# Changing an antibody's interface with a HicB family antitoxin

The target is a type II toxin-antitoxin system HicB family antitoxin from Vagococcus fluvialis.

Target sequence (residues cited without a prefix): MELVEYVAVFQELNDQFYVFFPDLPGVETFGNSLVASKEEAEKILQDSIIDTSNIPVATNIGRFEELYPKDILSLVQAKI

Starting antibody Fv (heavy chain H: and light chain L:, each numbered sequentially): VH: DVQLQESGPSLVKPSQTLSLTCSVTGDSVSGNAWSWIRKFPGNRLEYMGFVLSSGETEYNPSLKSRISITRDTSKNQYYLDLNSVTTEDTATYYCANIELDYWGQGTLVTVSA VL: DIVLTQSPATLSVTPGNSVSLSCRASQSVYGRLHWYQQKSHESPRLLIKYALLLESGIPSRFSGSGSGTDFTLSINSVETEDFGMYFCQQTLEEIGTFGGGTKLEIK

Modelled complex:
Amino acid sequence: MELVEYVAVFQELNDQFYVFFPDLPGVETFGNSLVASKEEAEKILQDSIIDTSNIPVATNIGRFEELYPKDILSLVQAKI
Amino acid sequence: DVQLQESGPSLVKPSQTLSLTCSVTGDSVSGNAWSWIRKFPGNRLEYMGFVLSSGETEYNPSLKSRISITRDTSKNQYYLDLNSVTTEDTATYYCANIELDYWGQGTLVTVSA
Amino acid sequence: DIVLTQSPATLSVTPGNSVSLSCRASQSVYGRLHWYQQKSHESPRLLIKYALLLESGIPSRFSGSGSGTDFTLSINSVETEDFGMYFCQQTLEEIGTFGGGTKLEIK
Repeated sequence: MELVEYVAVFQELNDQFYVFFPDLPGVETFGNSLVASKEEAEKILQDSIIDTSNIPVATNIGRFEELYPKDILSLVQAKI
Repeated sequence: DVQLQESGPSLVKPSQTLSLTCSVTGDSVSGNAWSWIRKFPGNRLEYMGFVLSSGETEYNPSLKSRISITRDTSKNQYYLDLNSVTTEDTATYYCANIELDYWGQGTLVTVSA
Repeated sequence: DIVLTQSPATLSVTPGNSVSLSCRASQSVYGRLHWYQQKSHESPRLLIKYALLLESGIPSRFSGSGSGTDFTLSINSVETEDFGMYFCQQTLEEIGTFGGGTKLEIK
């Protein structure tokens, strides 16, 4: 079993957390709490990885910490 | 509060290098990421590039052969160098933080023979 | 290259009326579109993040809508302080591009 990690960015929007993956355009979701949104982020990331032959290279979290200095960031794993 | 102030020449001749300084107070240049943006006559905005706290830079592809963004952390300043300017580089130049919520007041640079 | 096309280029309005400003992207930017206001002799000011999120301190008469390629900034009951330039910006790319702007002026 192999794992891949991508950084997710969490934005509070109308009492929900909007989540997107900067390295994976279009992979986005939301949750009603930070905990719930992390769970949804794991689910949508896993669902987005159908073709393992073209997995985008993950950017180091440090770069995104500089680009999104006021946002909550988390590493999210998926099985490949 | 973070404050940014642009300084440099207001007039540059064609083919020369445009060099601008951004002086930062209220935060550390070395601990943050910083941007240059310009506004042309006619109100078109162009994101020129940024420098990360690591020293890594990213530039607008249209400027990549001519632009350099550097820092002097001992002076708490960062810089824009734009080589081989033409009259089309006449613009108001802004320095800003990476989030674009702190901006300098802008400095008009005219490129004219 | 992601091109943002703003329309109209100039919008004349009588204070008290409502307006909508359009930003169209040449390809999907998903929700990664932001709106700025720039008044004469001022630096740009962020109004709306991620198409929908109103920045703190921005009046509730401003709102954003859209996703993908079509985005709208709406101003209900325009006030005299609202006149100036409005720009959209995409941040799908690290070097985000700006639209050409819409000038909102008094009719």

Every structure and outcome here reflects a computer prediction of the interface, not a laboratory measurement.

## The heavy-chain loops

Does H:p.Leu52Arg undermine the starting design's predicted binding? Yes, severely. H:Leu52, in CDR-H2, packs against Arg63 and Glu66 on a target helix, whereas the arginine variant has no reliable pose. A long, positive side chain beside Arg63 may be a poor substitute for compact hydrophobic packing. The starting design remains the parent sequence.

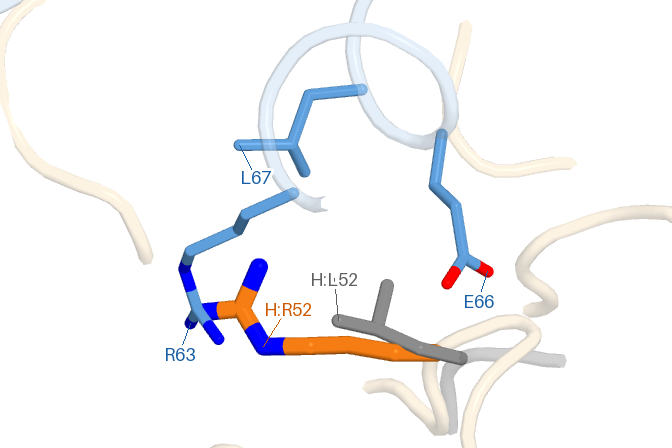
H:p.Leu52Arg is overlaid on the earlier pose near Arg63, Glu66 and Leu67, with the old side chain gray, the new one orange and target residues blue. Here and below, any dashes link polar atoms that lie close in one sampled model; a bond that most other predictions lack is treated as absent in the text.

Does H:p.Ser53Gly represent an improvement in predicted binding? Yes, and it enters the parent sequence. This CDR-H2 serine hydrogen-bonds to Glu66 through both backbone and side chain. Glycine keeps the backbone bond, and neighboring H:Ser54 gains a bond to Glu66, perhaps because the loop is more flexible. The gain comes despite lost H:Glu99–Lys70 pairing and L:Glu94–Leu67 packing.

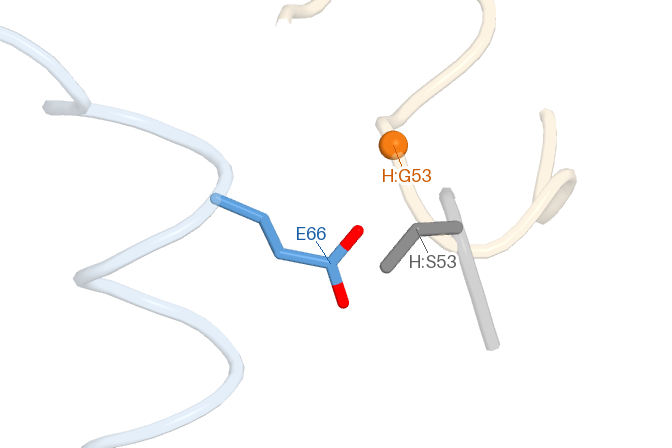
H:p.Ser53Gly is shown with Glu66.

True or false: with H:p.Ile98Met, is the antibody predicted to bind less well than the parent sequence? True, so isoleucine stays. In CDR-H3, it packs against Leu67 and Pro69, while methionine only grazes Leu67. H:Gly53 and H:Ser54 also lose backbone bonds to Glu66, and H:Glu99 approaches the like-charged Asp71. The branched side chain probably seats this region better than a flexible one.

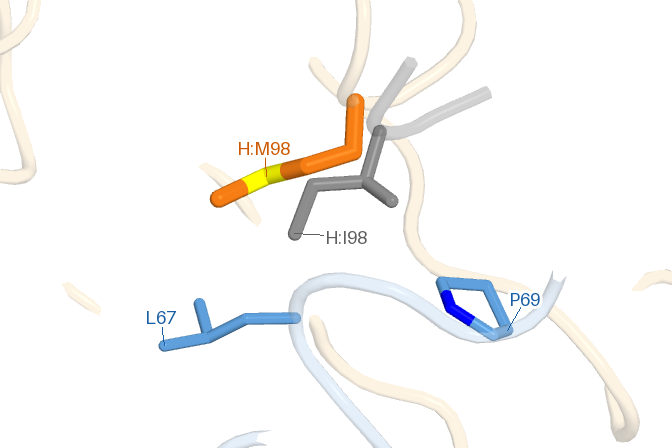
H:p.Ile98Met is shown with Leu67 and Pro69.

## The light chain against the target's strands

What happens to predicted binding with L:p.Gly31Tyr/p.Arg32Met? It is roughly unchanged, and the pair is not kept. In CDR-L1, glycine barely reaches Tyr18 and Glu28, whereas tyrosine packs against Tyr18 and Phe30. Methionine preserves arginine's packing on Phe20 but loses its hydrogen bond to the Phe21 backbone. A gain and a loss may cancel, though this round cannot separate them.

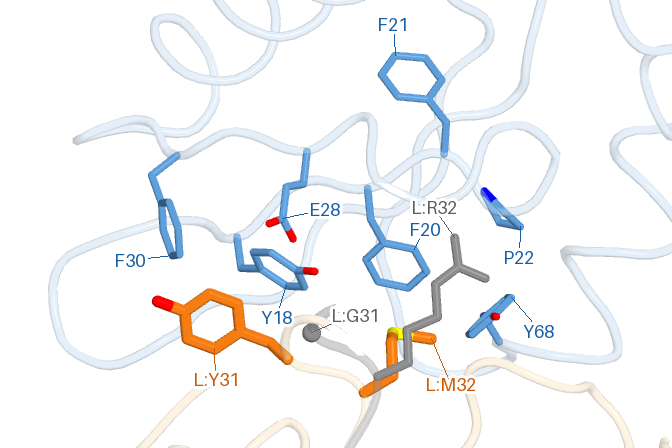
L:p.Gly31Tyr/p.Arg32Met is shown with Tyr18, Phe20, Phe21, Glu28 and Phe30.

Does the L:p.Tyr50Leu variant retain less predicted affinity than the parent sequence? No, it retains about the same, and tyrosine stays. This CDR-L2 tyrosine lies against Gln11, Tyr18 and Phe20. Leucine gives up Gln11 but still covers both aromatic residues, while L:Leu53 gains packing on Tyr18 and Phe30. A ring seems unnecessary here.

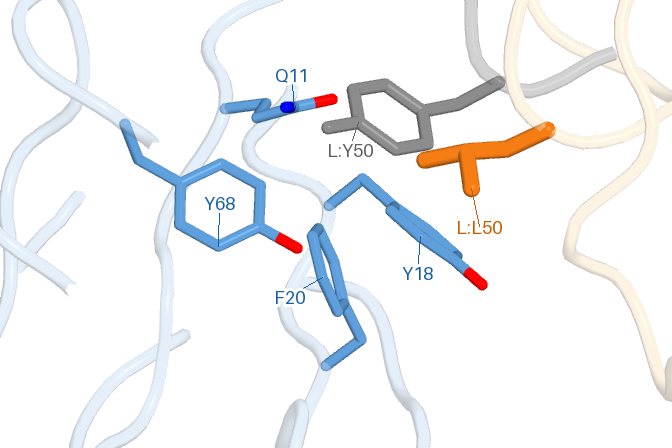
L:p.Tyr50Leu is shown with Gln11, Tyr18 and Phe20.

Is L:p.Lys49Tyr predicted to enhance affinity, reduce it or leave it alone? It reduces it and is dropped. The framework lysine just brushes Gln11, and tyrosine makes no lasting target contact. New packing appears elsewhere, but the H:Ser54–Glu66 bond disappears, along with L:Tyr50–Tyr18 and L:Leu92–Pro25 packing. The bulky ring may act indirectly, by shifting how the antibody sits.

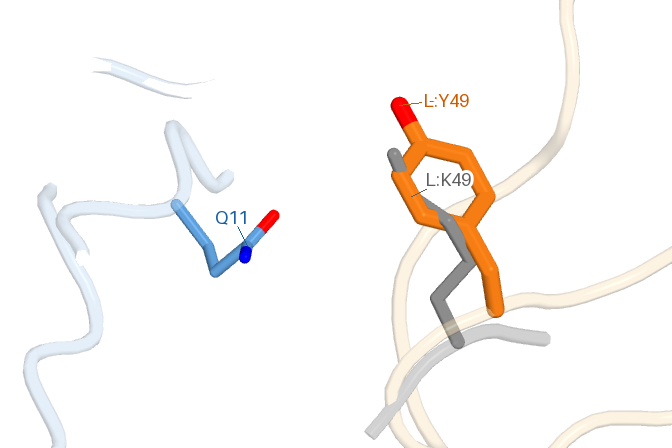
L:p.Lys49Tyr is shown with Gln11.

Does L:p.Tyr50Arg/p.Leu54Tyr undermine the parent sequence's predicted binding? No, it keeps pace, though it is not adopted. Arginine, which can lie flat against aromatic rings, still packs on Tyr18 and Phe20. Further along CDR-L2, position 54 trades a faint touch on Leu13 for one on Asn14. H:Ile98 loses its packing on Leu67 and Pro69, which a new H:Asp27–Lys70 salt bridge may offset.

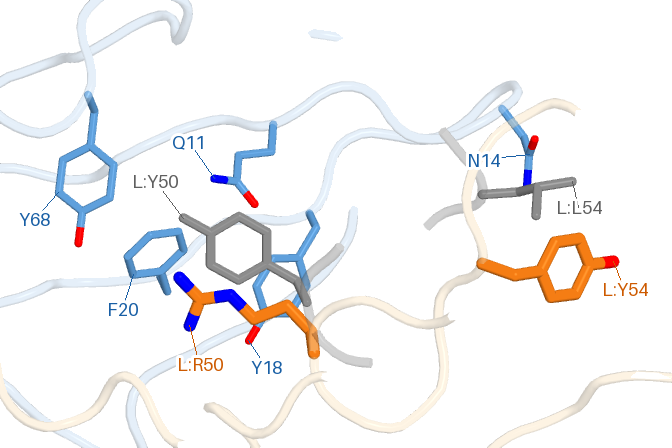
L:p.Tyr50Arg/p.Leu54Tyr is shown with Gln11, Asn14, Tyr18 and Phe20.

## CDR-H2 along the helix

Does H:p.Leu52Ile represent an improvement in predicted binding? No, it is a regression, and leucine stays. Both side chains pack against Glu66, but with isoleucine the H:Gly53 backbone no longer bonds to that residue. Branching close to the backbone may disturb the loop, suggesting that shape matters here as well as hydrophobicity.

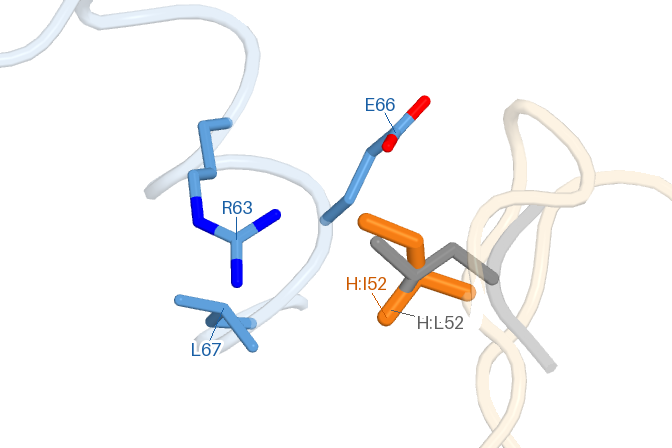
H:p.Leu52Ile is shown with Arg63, Glu66 and Leu67.

True or false: does H:p.Glu56Asp leave the antibody with weaker predicted binding? False; it binds about as well in the prediction, and the parent sequence stands. Glutamate forms a salt bridge with Arg63, while the shorter aspartate loses it and sits near the like-charged Glu66. The bridge may be dispensable because H:Glu58 and L:Glu94 also pair with Arg63.

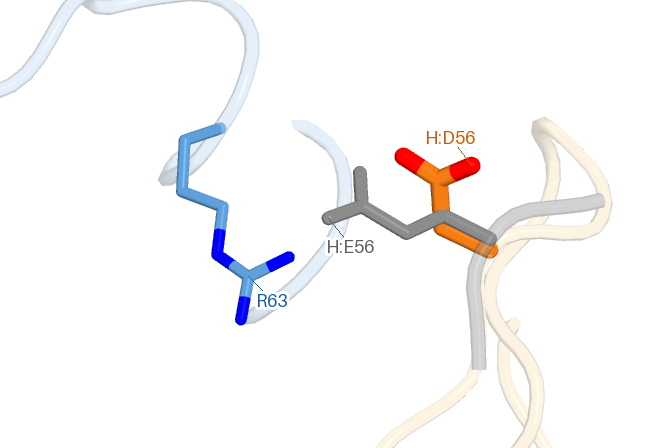
H:p.Glu56Asp is shown with Arg63.

## CDR-L1 beside Phe20

What happens to predicted binding with L:p.Arg32Phe? It gets much weaker, and the change is discarded. Arginine packs on Phe20 and bonds to the Phe21 backbone, but phenylalanine yields no trustworthy pose. Methionine was tolerated alongside L:Tyr31 without that bond, so the likelier problem is a broad, rigid ring where a slender, flexible chain fits.

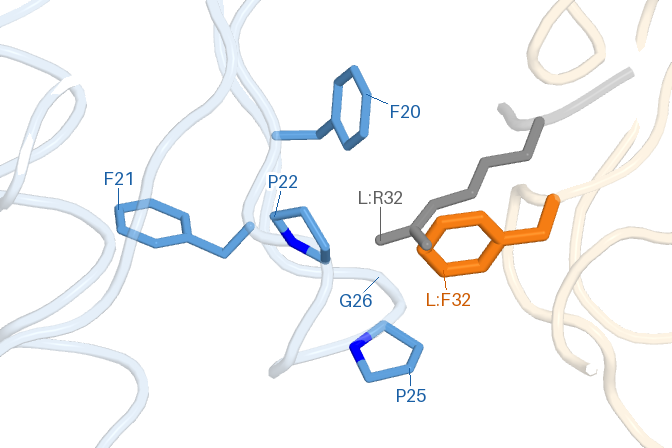
L:p.Arg32Phe is shown with Phe20, Phe21, Pro22, Pro25 and Gly26.

## The heavy chain around Glu66

Does the H:p.Leu52Asp variant retain less predicted affinity than the parent sequence? Yes, far less, so leucine stays. Its packing against Glu66 gives way to a complex that cannot be placed with confidence. Aspartate would put a negative charge beside Glu66 and remove hydrophobic surface. With arginine also faring badly, this position seems to dislike either charge.

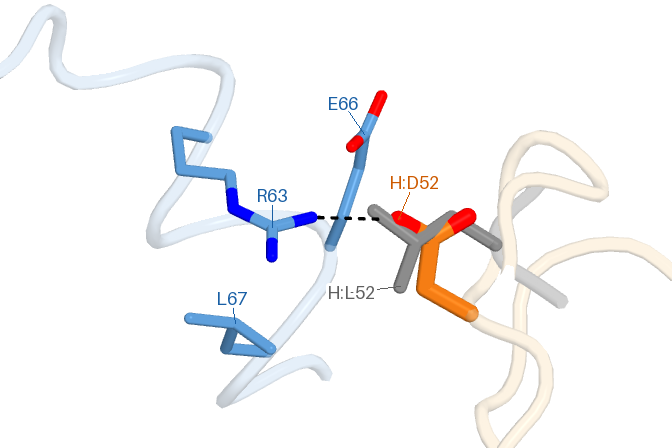
H:p.Leu52Asp is shown with Arg63, Glu66 and Leu67.

Is H:p.Ala33Ile/p.Glu58Leu predicted to be affinity-enhancing, affinity-reducing or neutral? It is strongly affinity-reducing and is set aside. H:Ala33, in CDR-H1, makes only glancing contact with Glu66, and H:Glu58, in CDR-H2, forms a salt bridge with Arg63. The variant has no dependable pose. Crowding by isoleucine, loss of the bridge, or both could be responsible.

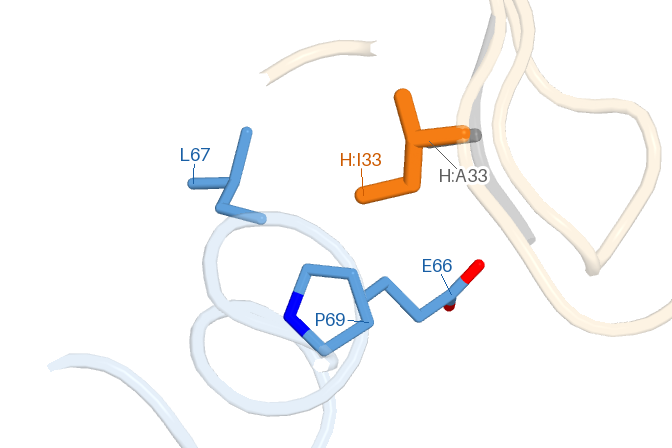
H:p.Ala33Ile is overlaid on the earlier pose near Glu66, Leu67 and Pro69.

## CDR-L1 around Tyr18 and Glu28

Does L:p.Gly31Ser undermine the parent sequence's predicted binding? No, it builds on it and is carried forward with H:Gly53. Where glycine hardly meets the target, serine packs on Tyr18 and hydrogen-bonds to Glu28 through backbone and side chain. A small hydroxyl group appears well suited to reaching the carboxylate without crowding the strands.

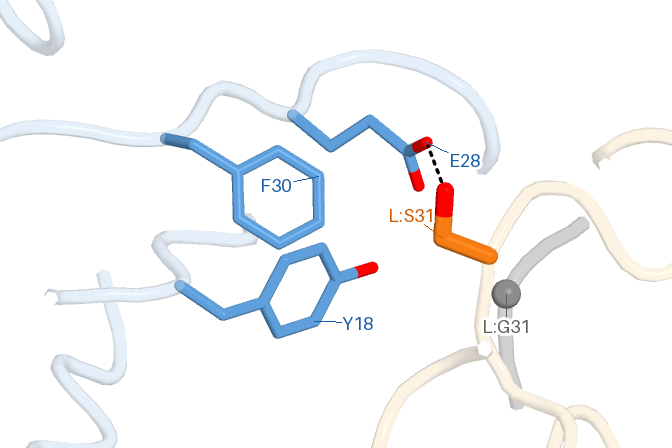
L:p.Gly31Ser is shown with Tyr18, Glu28 and Phe30.

Does L:p.Ser31Leu represent an improvement in predicted binding? No, it is neither better nor worse, and serine stays. Leucine gives up the Glu28 bonds but packs against Phe30 as well as Tyr18. Elsewhere, the H:Glu99–Lys70 bridge returns and the H:Ser54–Glu66 bond goes. Hydrophobic contact can apparently stand in for polar contact at this position.

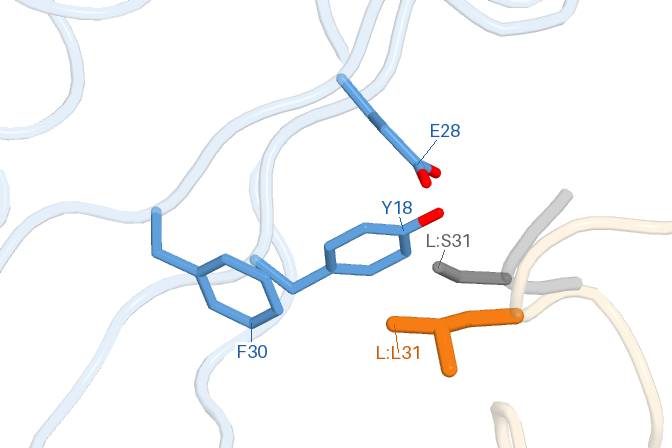
L:p.Ser31Leu is shown with Tyr18, Glu28 and Phe30.

True or false: with L:p.Ser31Asn/p.Lys49His, does predicted binding fall below that of the parent sequence? True, and neither change is kept. Asparagine still touches Tyr18 but loses the Glu28 bonds without gaining leucine's contact with Phe30. L:Lys49 hydrogen-bonds to Gln11 in the current parent sequence, whereas histidine has no stable contact. Either loss could contribute, as could the vanished H:Ser54–Glu66 bond.

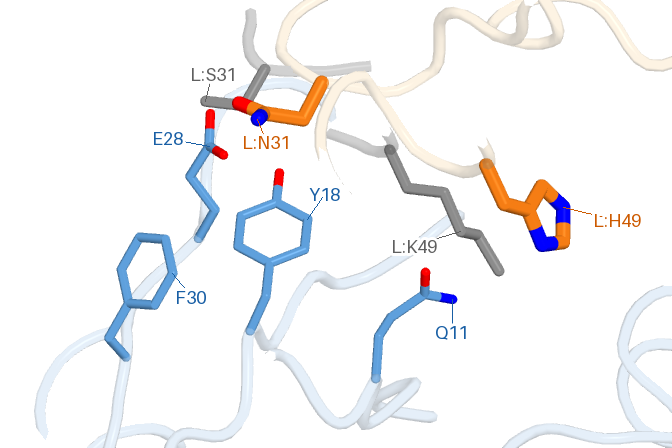
L:p.Ser31Asn/p.Lys49His is shown with Gln11, Tyr18, Glu28 and Phe30.

What happens to predicted binding with L:p.Tyr30Gln? It weakens sharply, so tyrosine stays. Its ring rests on Pro25 and Gly26 in a target loop, while glutamine contacts Gly26 and Glu28 and leaves Pro25. Aromatic rings stack well against proline, and losing that fit probably explains the drop, which a regained H:Glu99–Lys70 bridge does not rescue.

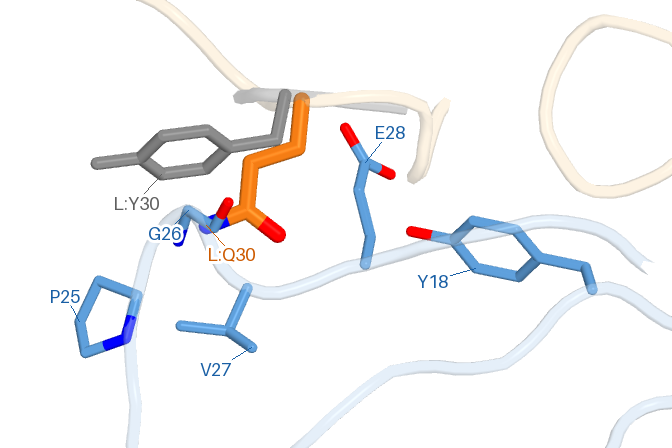
L:p.Tyr30Gln is shown with Pro25, Gly26 and Glu28.

## CDR-H2 and CDR-L2

Does the H:p.Gly53Ser/L:p.Tyr50Pro variant retain less predicted affinity than the parent sequence? No, it holds more, and both changes are kept. Serine restores its side-chain bond to Glu66. Proline packs only on Tyr18, giving up Gln11 and Phe20, while L:Arg32 gains packing on Tyr18 and trades its Phe21 backbone bond for one to Tyr68. The smaller residue may make room for arginine to settle differently. Neither change can take sole credit, especially since glycine was earlier preferred at H:53.

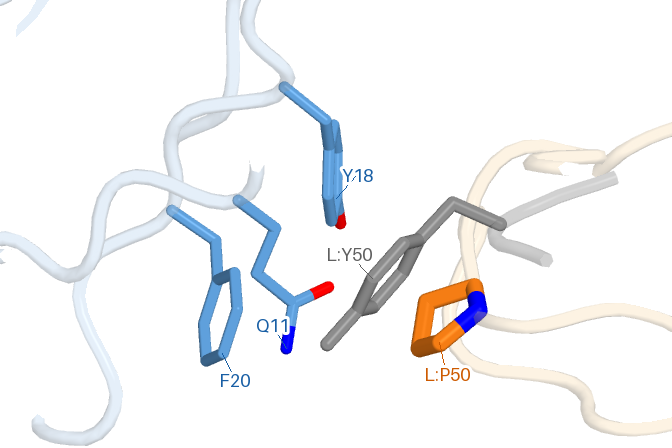
L:p.Tyr50Pro is shown with Gln11, Tyr18 and Phe20.

## What the predictions favor

That last variant is the best overall, with a confidently modelled interface and far better predicted binding than the start. Because H:Ser53 is restored, its only net changes are L:p.Gly31Ser/p.Tyr50Pro.

Final sequence: VH: DVQLQESGPSLVKPSQTLSLTCSVTGDSVSGNAWSWIRKFPGNRLEYMGFVLSSGETEYNPSLKSRISITRDTSKNQYYLDLNSVTTEDTATYYCANIELDYWGQGTLVTVSA VL: DIVLTQSPATLSVTPGNSVSLSCRASQSVYSRLHWYQQKSHESPRLLIKPALLLESGIPSRFSGSGSGTDFTLSINSVETEDFGMYFCQQTLEEIGTFGGGTKLEIK

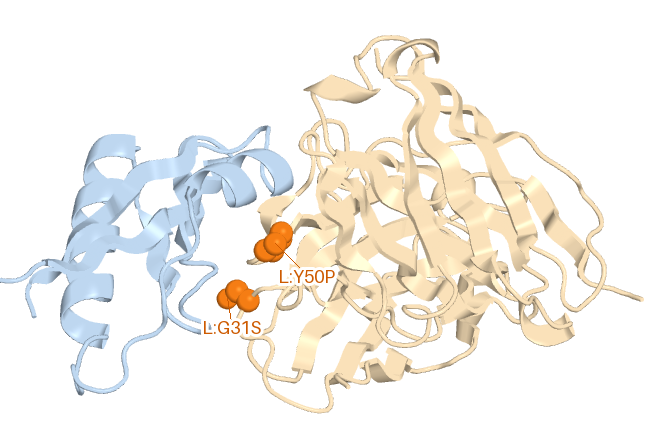
The final complex has the target in pale blue, the antibody in pale orange and side chains that differ from the start as orange spheres.

Around the target's helix, the predictions favor leucine at H:52 against Arg63 and Glu66, and isoleucine at H:98 against Leu67 and Pro69. Serine or glycine at H:53 keeps a backbone bond to Glu66, with the preference perhaps depending on the rest of the design. Acidic residues meet the target's positive charges: H:Glu56, H:Glu58 and L:Glu94 at Arg63, and H:Glu99 and H:Asp101 at Lys70. Not every bridge appears essential.

On the strands and adjoining loop, they favor tyrosine at L:30 over Pro25, and a long, flexible side chain such as arginine at L:32 beside Phe20. L:31 works with either serine bonding to Glu28 or leucine packing on Tyr18 and Phe30. L:50 accepts varied side chains that keep contact with Tyr18, including proline in the best design, and L:49 does best as lysine near Gln11.

The predictions argue most strongly against charge at H:52, phenylalanine at L:32, glutamine at L:30 and the combination of H:Ile33 with H:Leu58. They also disfavor isoleucine at H:52, methionine at H:98, tyrosine at L:49 and the pairing of L:Asn31 with L:His49.